The binder covered a mostly helical surface of the viral A-type inclusion protein from Hymenobacteraceae, where methionines and aromatic side chains lay among charged residues. All structures and binding outcomes described here were computed rather than measured.

Target sequence: MKNPLLPLLSLVLLGAACAPSPEKKVELLQQEVMALHDSAMANMGTLYSNRKQLTYLRDSVQVQDTLARQSLTTGITHLVKADEEMMQWMRAYRAPEGKPAPEALQYLQQEKEKIAQVQESITQSLRAADSLNTLYSNTPK

Starting binder sequence: RKMYQEMLKNPEFVKELEKVLEIKDEDEQFREMAKLLKKNGKEDEASTPADTRIALKQLAFYYQQQ

Here is the predicted structure of the unmutated complex.
Amino acid sequence: MKNPLLPLLSLVLLGAACAPSPEKKVELLQQEVMALHDSAMANMGTLYSNRKQLTYLRDSVQVQDTLARQSLTTGITHLVKADEEMMQWMRAYRAPEGKPAPEALQYLQQEKEKIAQVQESITQSLRAADSLNTLYSNTPK
Amino acid sequence: RKMYQEMLKNPEFVKELEKVLEIKDEDEQFREMAKLLKKNGKEDEASTPADTRIALKQLAFYYQQQ
Repeated sequence: MKNPLLPLLSLVLLGAACAPSPEKKVELLQQEVMALHDSAMANMGTLYSNRKQLTYLRDSVQVQDTLARQSLTTGITHLVKADEEMMQWMRAYRAPEGKPAPEALQYLQQEKEKIAQVQESITQSLRAADSLNTLYSNTPK
Repeated sequence: RKMYQEMLKNPEFVKELEKVLEIKDEDEQFREMAKLLKKNGKEDEASTPADTRIALKQLAFYYQQQ
């Protein structure tokens, strides 16, 4: 039961030869951040369209209730805020070119979490807008 | 994304895009972006205000990353 480290060292060396390089890990994580960005951007047209439609409902003959107008204003505010959060992320983000891999990985993980939060804000604002459209677009007045 | 990155490889397009990005009036910037997209055969991307807004933001973002 001596020398269990020799087989373990061999497995570690083989594992290291098969593991992606730190530079490849940076590349893959950056691709993941960009995929989240692109997915969020696909919703930006819908944010714009819902903002226009909810504004129309709030200002139109179809809504005569002060509480309804308030709910529509809240929905519009959420749509605007989600758009602003996306813009703020895009303005601040820079690909970590020339950074050592450990530093680049730490940065990209933080940015992944930030863009995931932006996507969540977008999704929540769109769900709220869909509910408001259902409630106020189809109600006879 | 792939389409916008390919457009950014054209130096004449990039020169015109830089002029559009410098426009301070948002409505003028929007109209000039739609014109630039149409000039480069991207009529679908300029077909609605929402699509033009997406194209402008994506081109600005990928331009910034270069």

The starting binder met the target mainly through its fifth helix. Each mutant was made from, and compared with, the best design so far, called the working design.

## Mutant 1: A50G

In terms of predicted binding, A50G left the binder about on par with the working design. A50, in helix 5, had rested against target G45, whereas glycine made no steady contact. That methyl contact apparently contributed little, and alanine was retained.

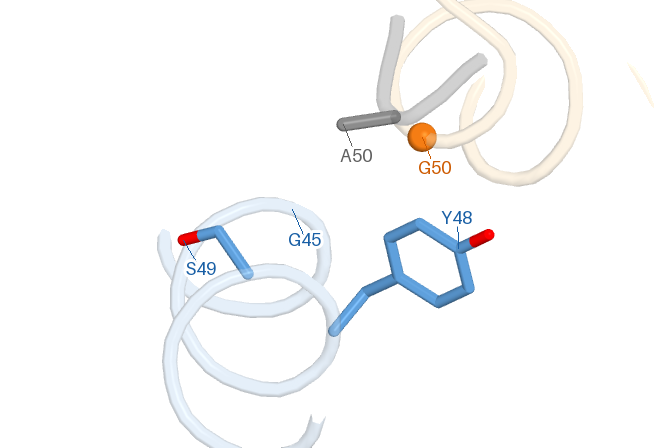
A50G near target G45, Y48 and S49, with the old side chain in gray, the new one in orange and target residues in blue. In every panel, a dashed line is a polar contact in that particular model; a bond that most other predictions lack is treated as absent in the text.

## Mutant 2: Q65Y

Q65Y gave a worse predicted binder and was dropped. Near the end of helix 5, Q65 had touched target Y93 and hydrogen-bonded to the backbone of Y93 and A95. Tyrosine could not be placed reliably, and its bulky ring probably could not reproduce the amide's bonds.

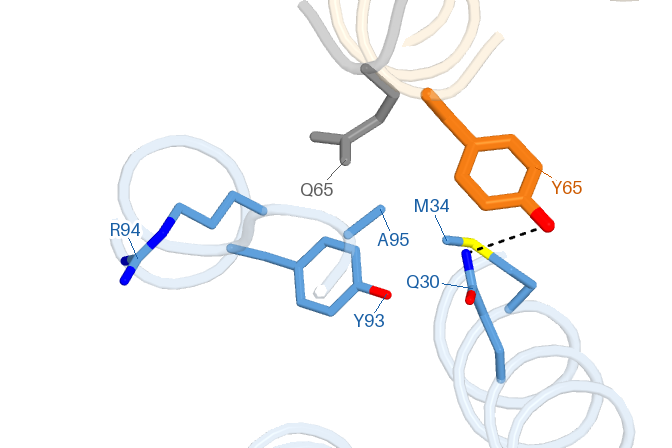
Q65Y beside target Y93, R94 and A95.

## Mutant 3: F61M

The F61M mutant was expected to bind far less avidly than the working design and was rejected. F61, in helix 5, had nestled among target M34, H37, W89, M90 and Y93. Methionine had no dependable modelled position, suggesting that a flexible hydrophobic chain could not replace a flat ring in this pocket.

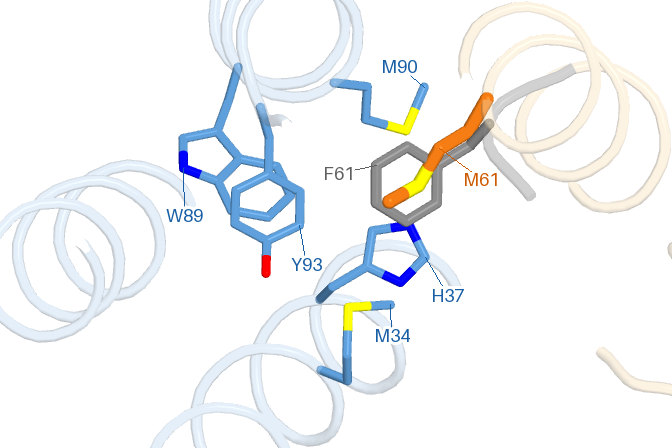
F61M among target M34, H37, W89, M90 and Y93.

## Mutant 4: F61I and Q64W

Benchmarked against the working design, the F61I and Q64W variant ranked far lower for predicted binding and was discarded. It removed both the ring at 61 and the helix 5 glutamine that had touched target R94 and hydrogen-bonded to the backbone of M90 and Y93. Neither replacement was placed with confidence, and this mutant could not separate their effects.

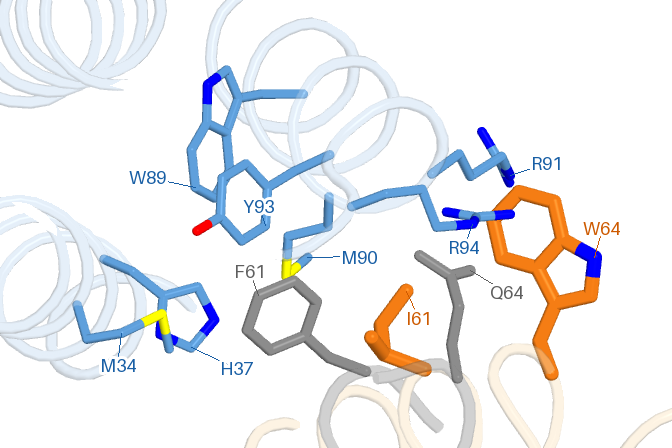
F61I and Q64W with target M34, H37, W89, M90, Y93 and R94.

## Mutant 5: F61Y

For predicted binding, F61Y made the binder far inferior to the working design, so phenylalanine stayed. Tyrosine adds only a hydroxyl, yet its placement was uncertain. The largely nonpolar pocket around target W89 and M90 may have lacked room or a hydrogen-bonding partner for that group.

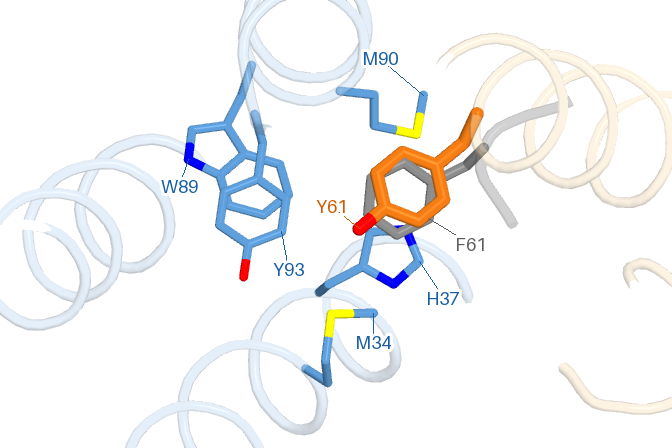
F61Y among target M34, H37, W89, M90 and Y93.

## Mutant 6: R1S

R1S yielded a better predicted binder, which became the working design. In the binder's N-terminal loop, arginine had formed a salt bridge with target D38; serine stayed against D38 and hydrogen-bonded to it instead. Elsewhere, binder P49 lost contact with target Y48, and binder I54 with target G45. A short polar side chain may have been less costly to immobilize than arginine.

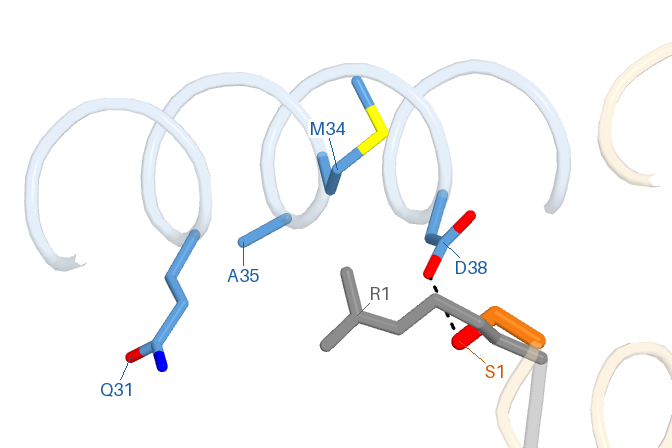
R1S near target M34, A35 and D38.

## Mutant 7: R31K and I54V

The mutant carrying R31K and I54V was expected to bind more avidly than the working design, and both mutations were kept. Position 31, in helix 3, had no steady target contact before or after. In helix 5, I54 had touched target M44, while valine touched both M44 and Y48. A better hydrophobic fit was plausible, but neither mutation was tested alone.

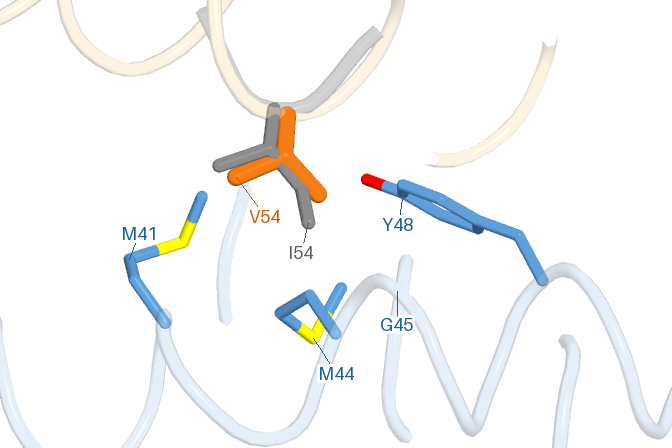
I54V facing target M41, M44, G45 and Y48.

## Mutant 8: V54L

Against the working design, V54L ranked far lower for predicted binding and was dropped. Leucine traded valine's contacts with target M44 and Y48 for one with M41. Binder K57 gained contact with target M41 and a salt bridge to D83, without offsetting the loss. The site seemed to prefer the beta-branched shape shared by valine and isoleucine.

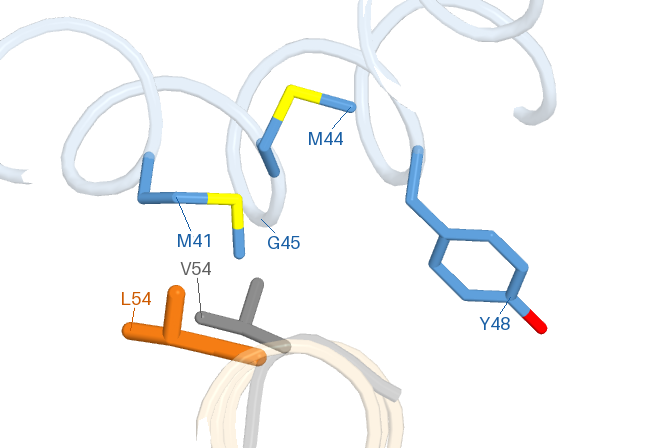
V54L facing target M41, M44, G45 and Y48.

## Mutant 9: F61T

In computed binding, F61T left the binder far inferior to the working design and was not kept. Threonine had no reliable placement. Small and polar, it was probably a poor match for the target methionines and aromatic rings that had surrounded phenylalanine.

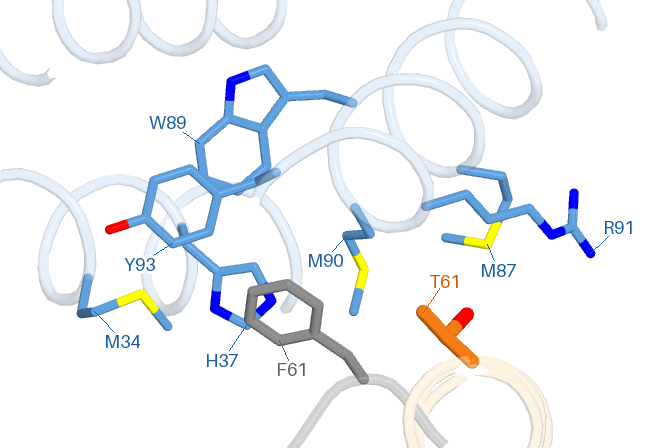
F61T with target M34, H37, W89, M90 and Y93.

## Mutant 10: V54D

V54D produced a far worse predicted binder and was rejected. Valine had lain against target M44 and Y48, whereas aspartate could not be positioned confidently. Burying a charge on this hydrophobic patch would likely strip away its water without compensation.

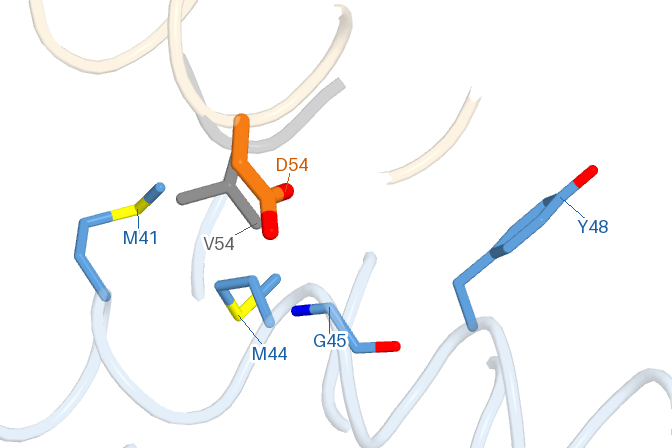
V54D near target M41, M44, G45 and Y48.

## Mutant 11: F61I

The F61I mutant was expected to bind far less avidly than the working design and was set aside. Isoleucine found no well-defined position in the pocket that phenylalanine had occupied. The mutation was therefore damaging even without Q64W, again suggesting that hydrophobicity alone was insufficient.

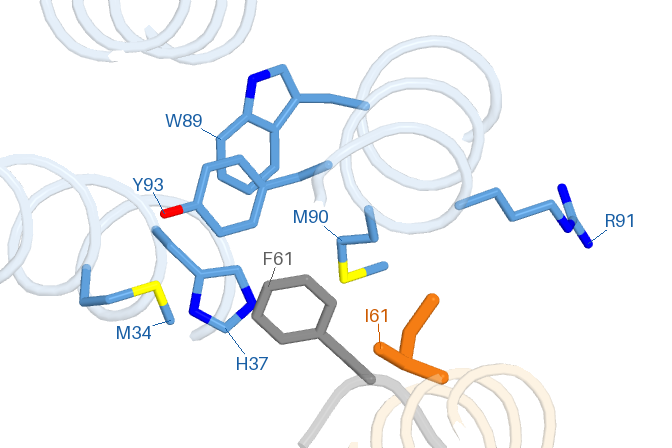
F61I among target M34, H37, W89, M90 and Y93.

## Mutant 12: R53Y

Benchmarked against the working design, R53Y ranked higher for predicted binding and was carried forward. In helix 5, arginine had touched target Y48 and formed a salt bridge with D83, but lay close to the positively charged target R51. Tyrosine kept the Y48 contact, reached M44 and hydrogen-bonded to D83, while binder F30 also came against target Y48. Reduced repulsion and broader packing probably outweighed the lost salt bridge.

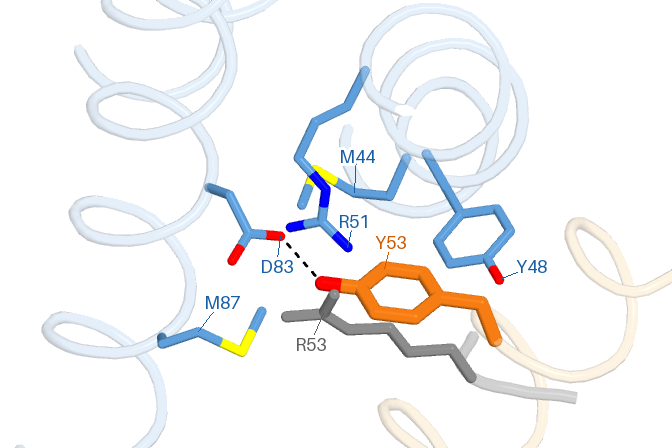
R53Y beside target M44, Y48, R51 and D83.

## Mutant 13: A50K and Y62L

Together, A50K and Y62L made predicted binding far inferior to that of the working design, and neither was kept. Lysine preserved alanine's contact with target G45. Further along helix 5, leucine lost tyrosine's hydrogen bond to target D38 and made no steady contact, while binder Q58 lost its bonds to target H37 and D38. This disruption offered a plausible explanation, although neither mutation was isolated.

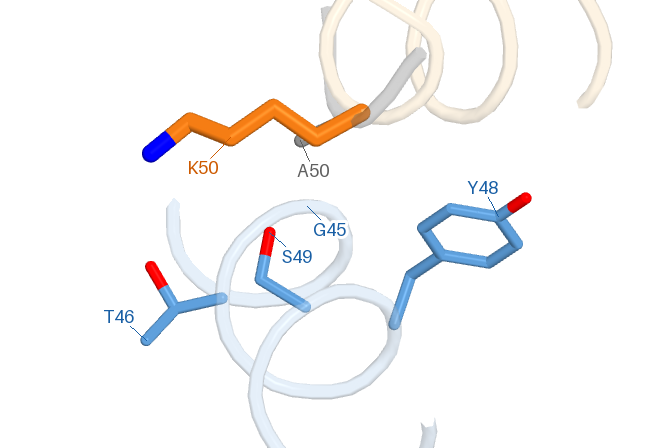
A50K near target G45, T46, Y48 and S49.

## Mutant 14: F61A

F61A gave a far worse predicted binder and was discarded. Of phenylalanine's target contacts, alanine retained only M90. Binder Q58 also lost its hydrogen bonds to target H37 and D38, and binder Y62 its bond to D38. The ring thus appeared both to fill the pocket and to support neighboring polar contacts.

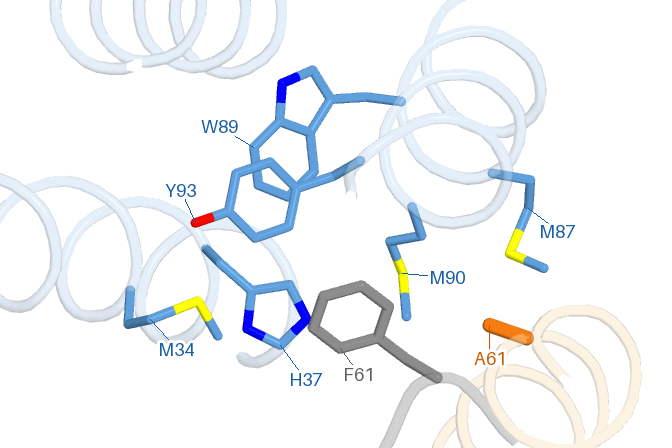
F61A with target M34, H37, W89, M90 and Y93.

## Mutant 15: F30L

The F30L mutant was expected to bind more avidly than the working design and replaced it. At this helix 3 position, phenylalanine and leucine both lay against target Y48, so the contacts did not explain the gain.

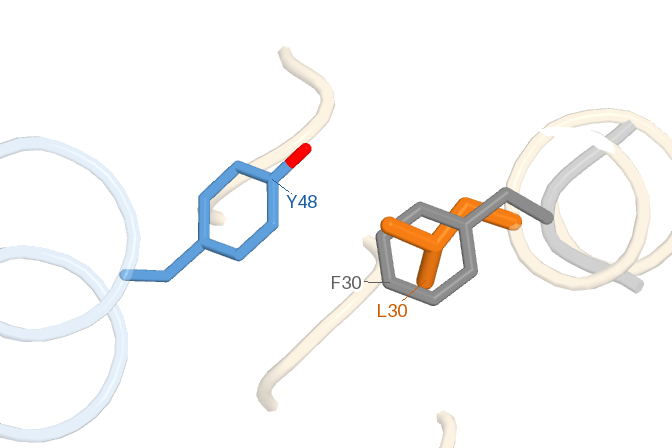
F30L beside target Y48.

## Mutant 16: Q58M

Compared with the working design, Q58M ranked about equally for predicted binding and was not adopted. In helix 5, glutamine had hydrogen-bonded to target H37 and D38 and touched M41. Methionine rested against D38 and M41, and this packing may have compensated for the lost bonds.

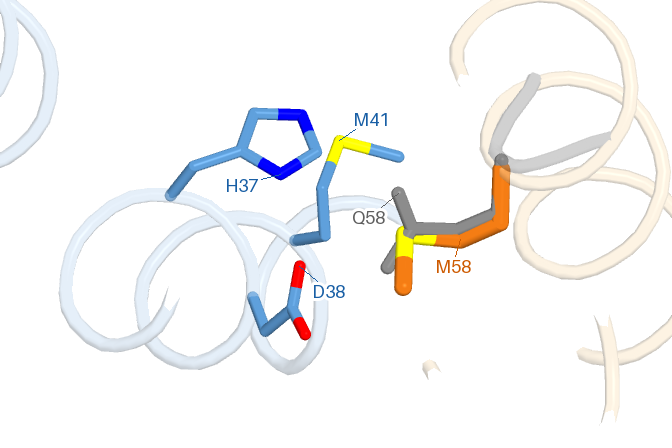
Q58M facing target H37, D38 and M41.

## Mutant 17: Q64N

In modelled binding, Q64N left the binder roughly on par with the working design, which was retained. Glutamine had hydrogen-bonded to the backbone of target M90 and R91 and lain against R91 and R94. The shorter asparagine only grazed R94, suggesting that those interactions added little.

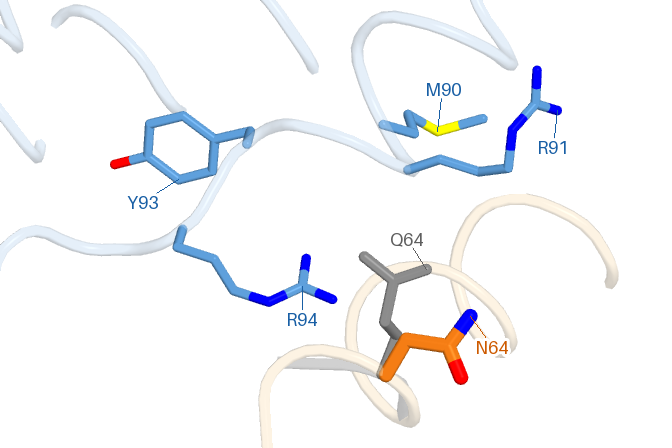
Q64N near target M90, R91, Y93 and R94.

## The resulting design and the target's preferences

The best design was mutant 15, which combined R1S, F30L, R31K, R53Y and I54V. It ranked far above the start for predicted binding, and its interface was modelled with confidence.

Final binder sequence: SKMYQEMLKNPEFVKELEKVLEIKDEDEQLKEMAKLLKKNGKEDEASTPADTYVALKQLAFYYQQQ

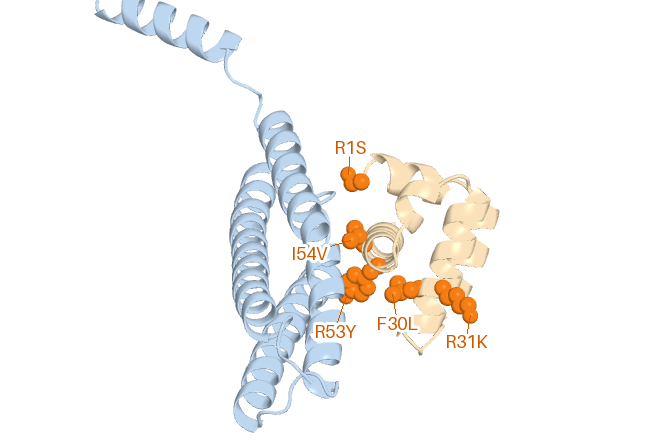
The whole final complex, with the target in pale blue, the binder in pale orange and side chains that differ from the start as orange spheres.

Above all, the predictions favored phenylalanine at binder position 61, in the pocket of target M34, H37, W89, M90 and Y93. Around target M44 and Y48, they favored a compact beta-branched hydrophobic residue at 54, leucine at 30, and tyrosine at 53, which also hydrogen-bonded to target D83.

The favored polar contacts included binder S1 and Y62 with target D38, and binder Q65 with the target backbone. Binder E26 formed salt bridges with target R51 and K52, and binder D27 with K52, although neither acid was varied. Positions 50, 58 and 64 tolerated glycine, methionine and asparagine, respectively. The predictions disfavored every replacement tried for F61, leucine or aspartate at 54, tyrosine at 65, the pairing of A50K with Y62L, and arginine at 53 beside target R51.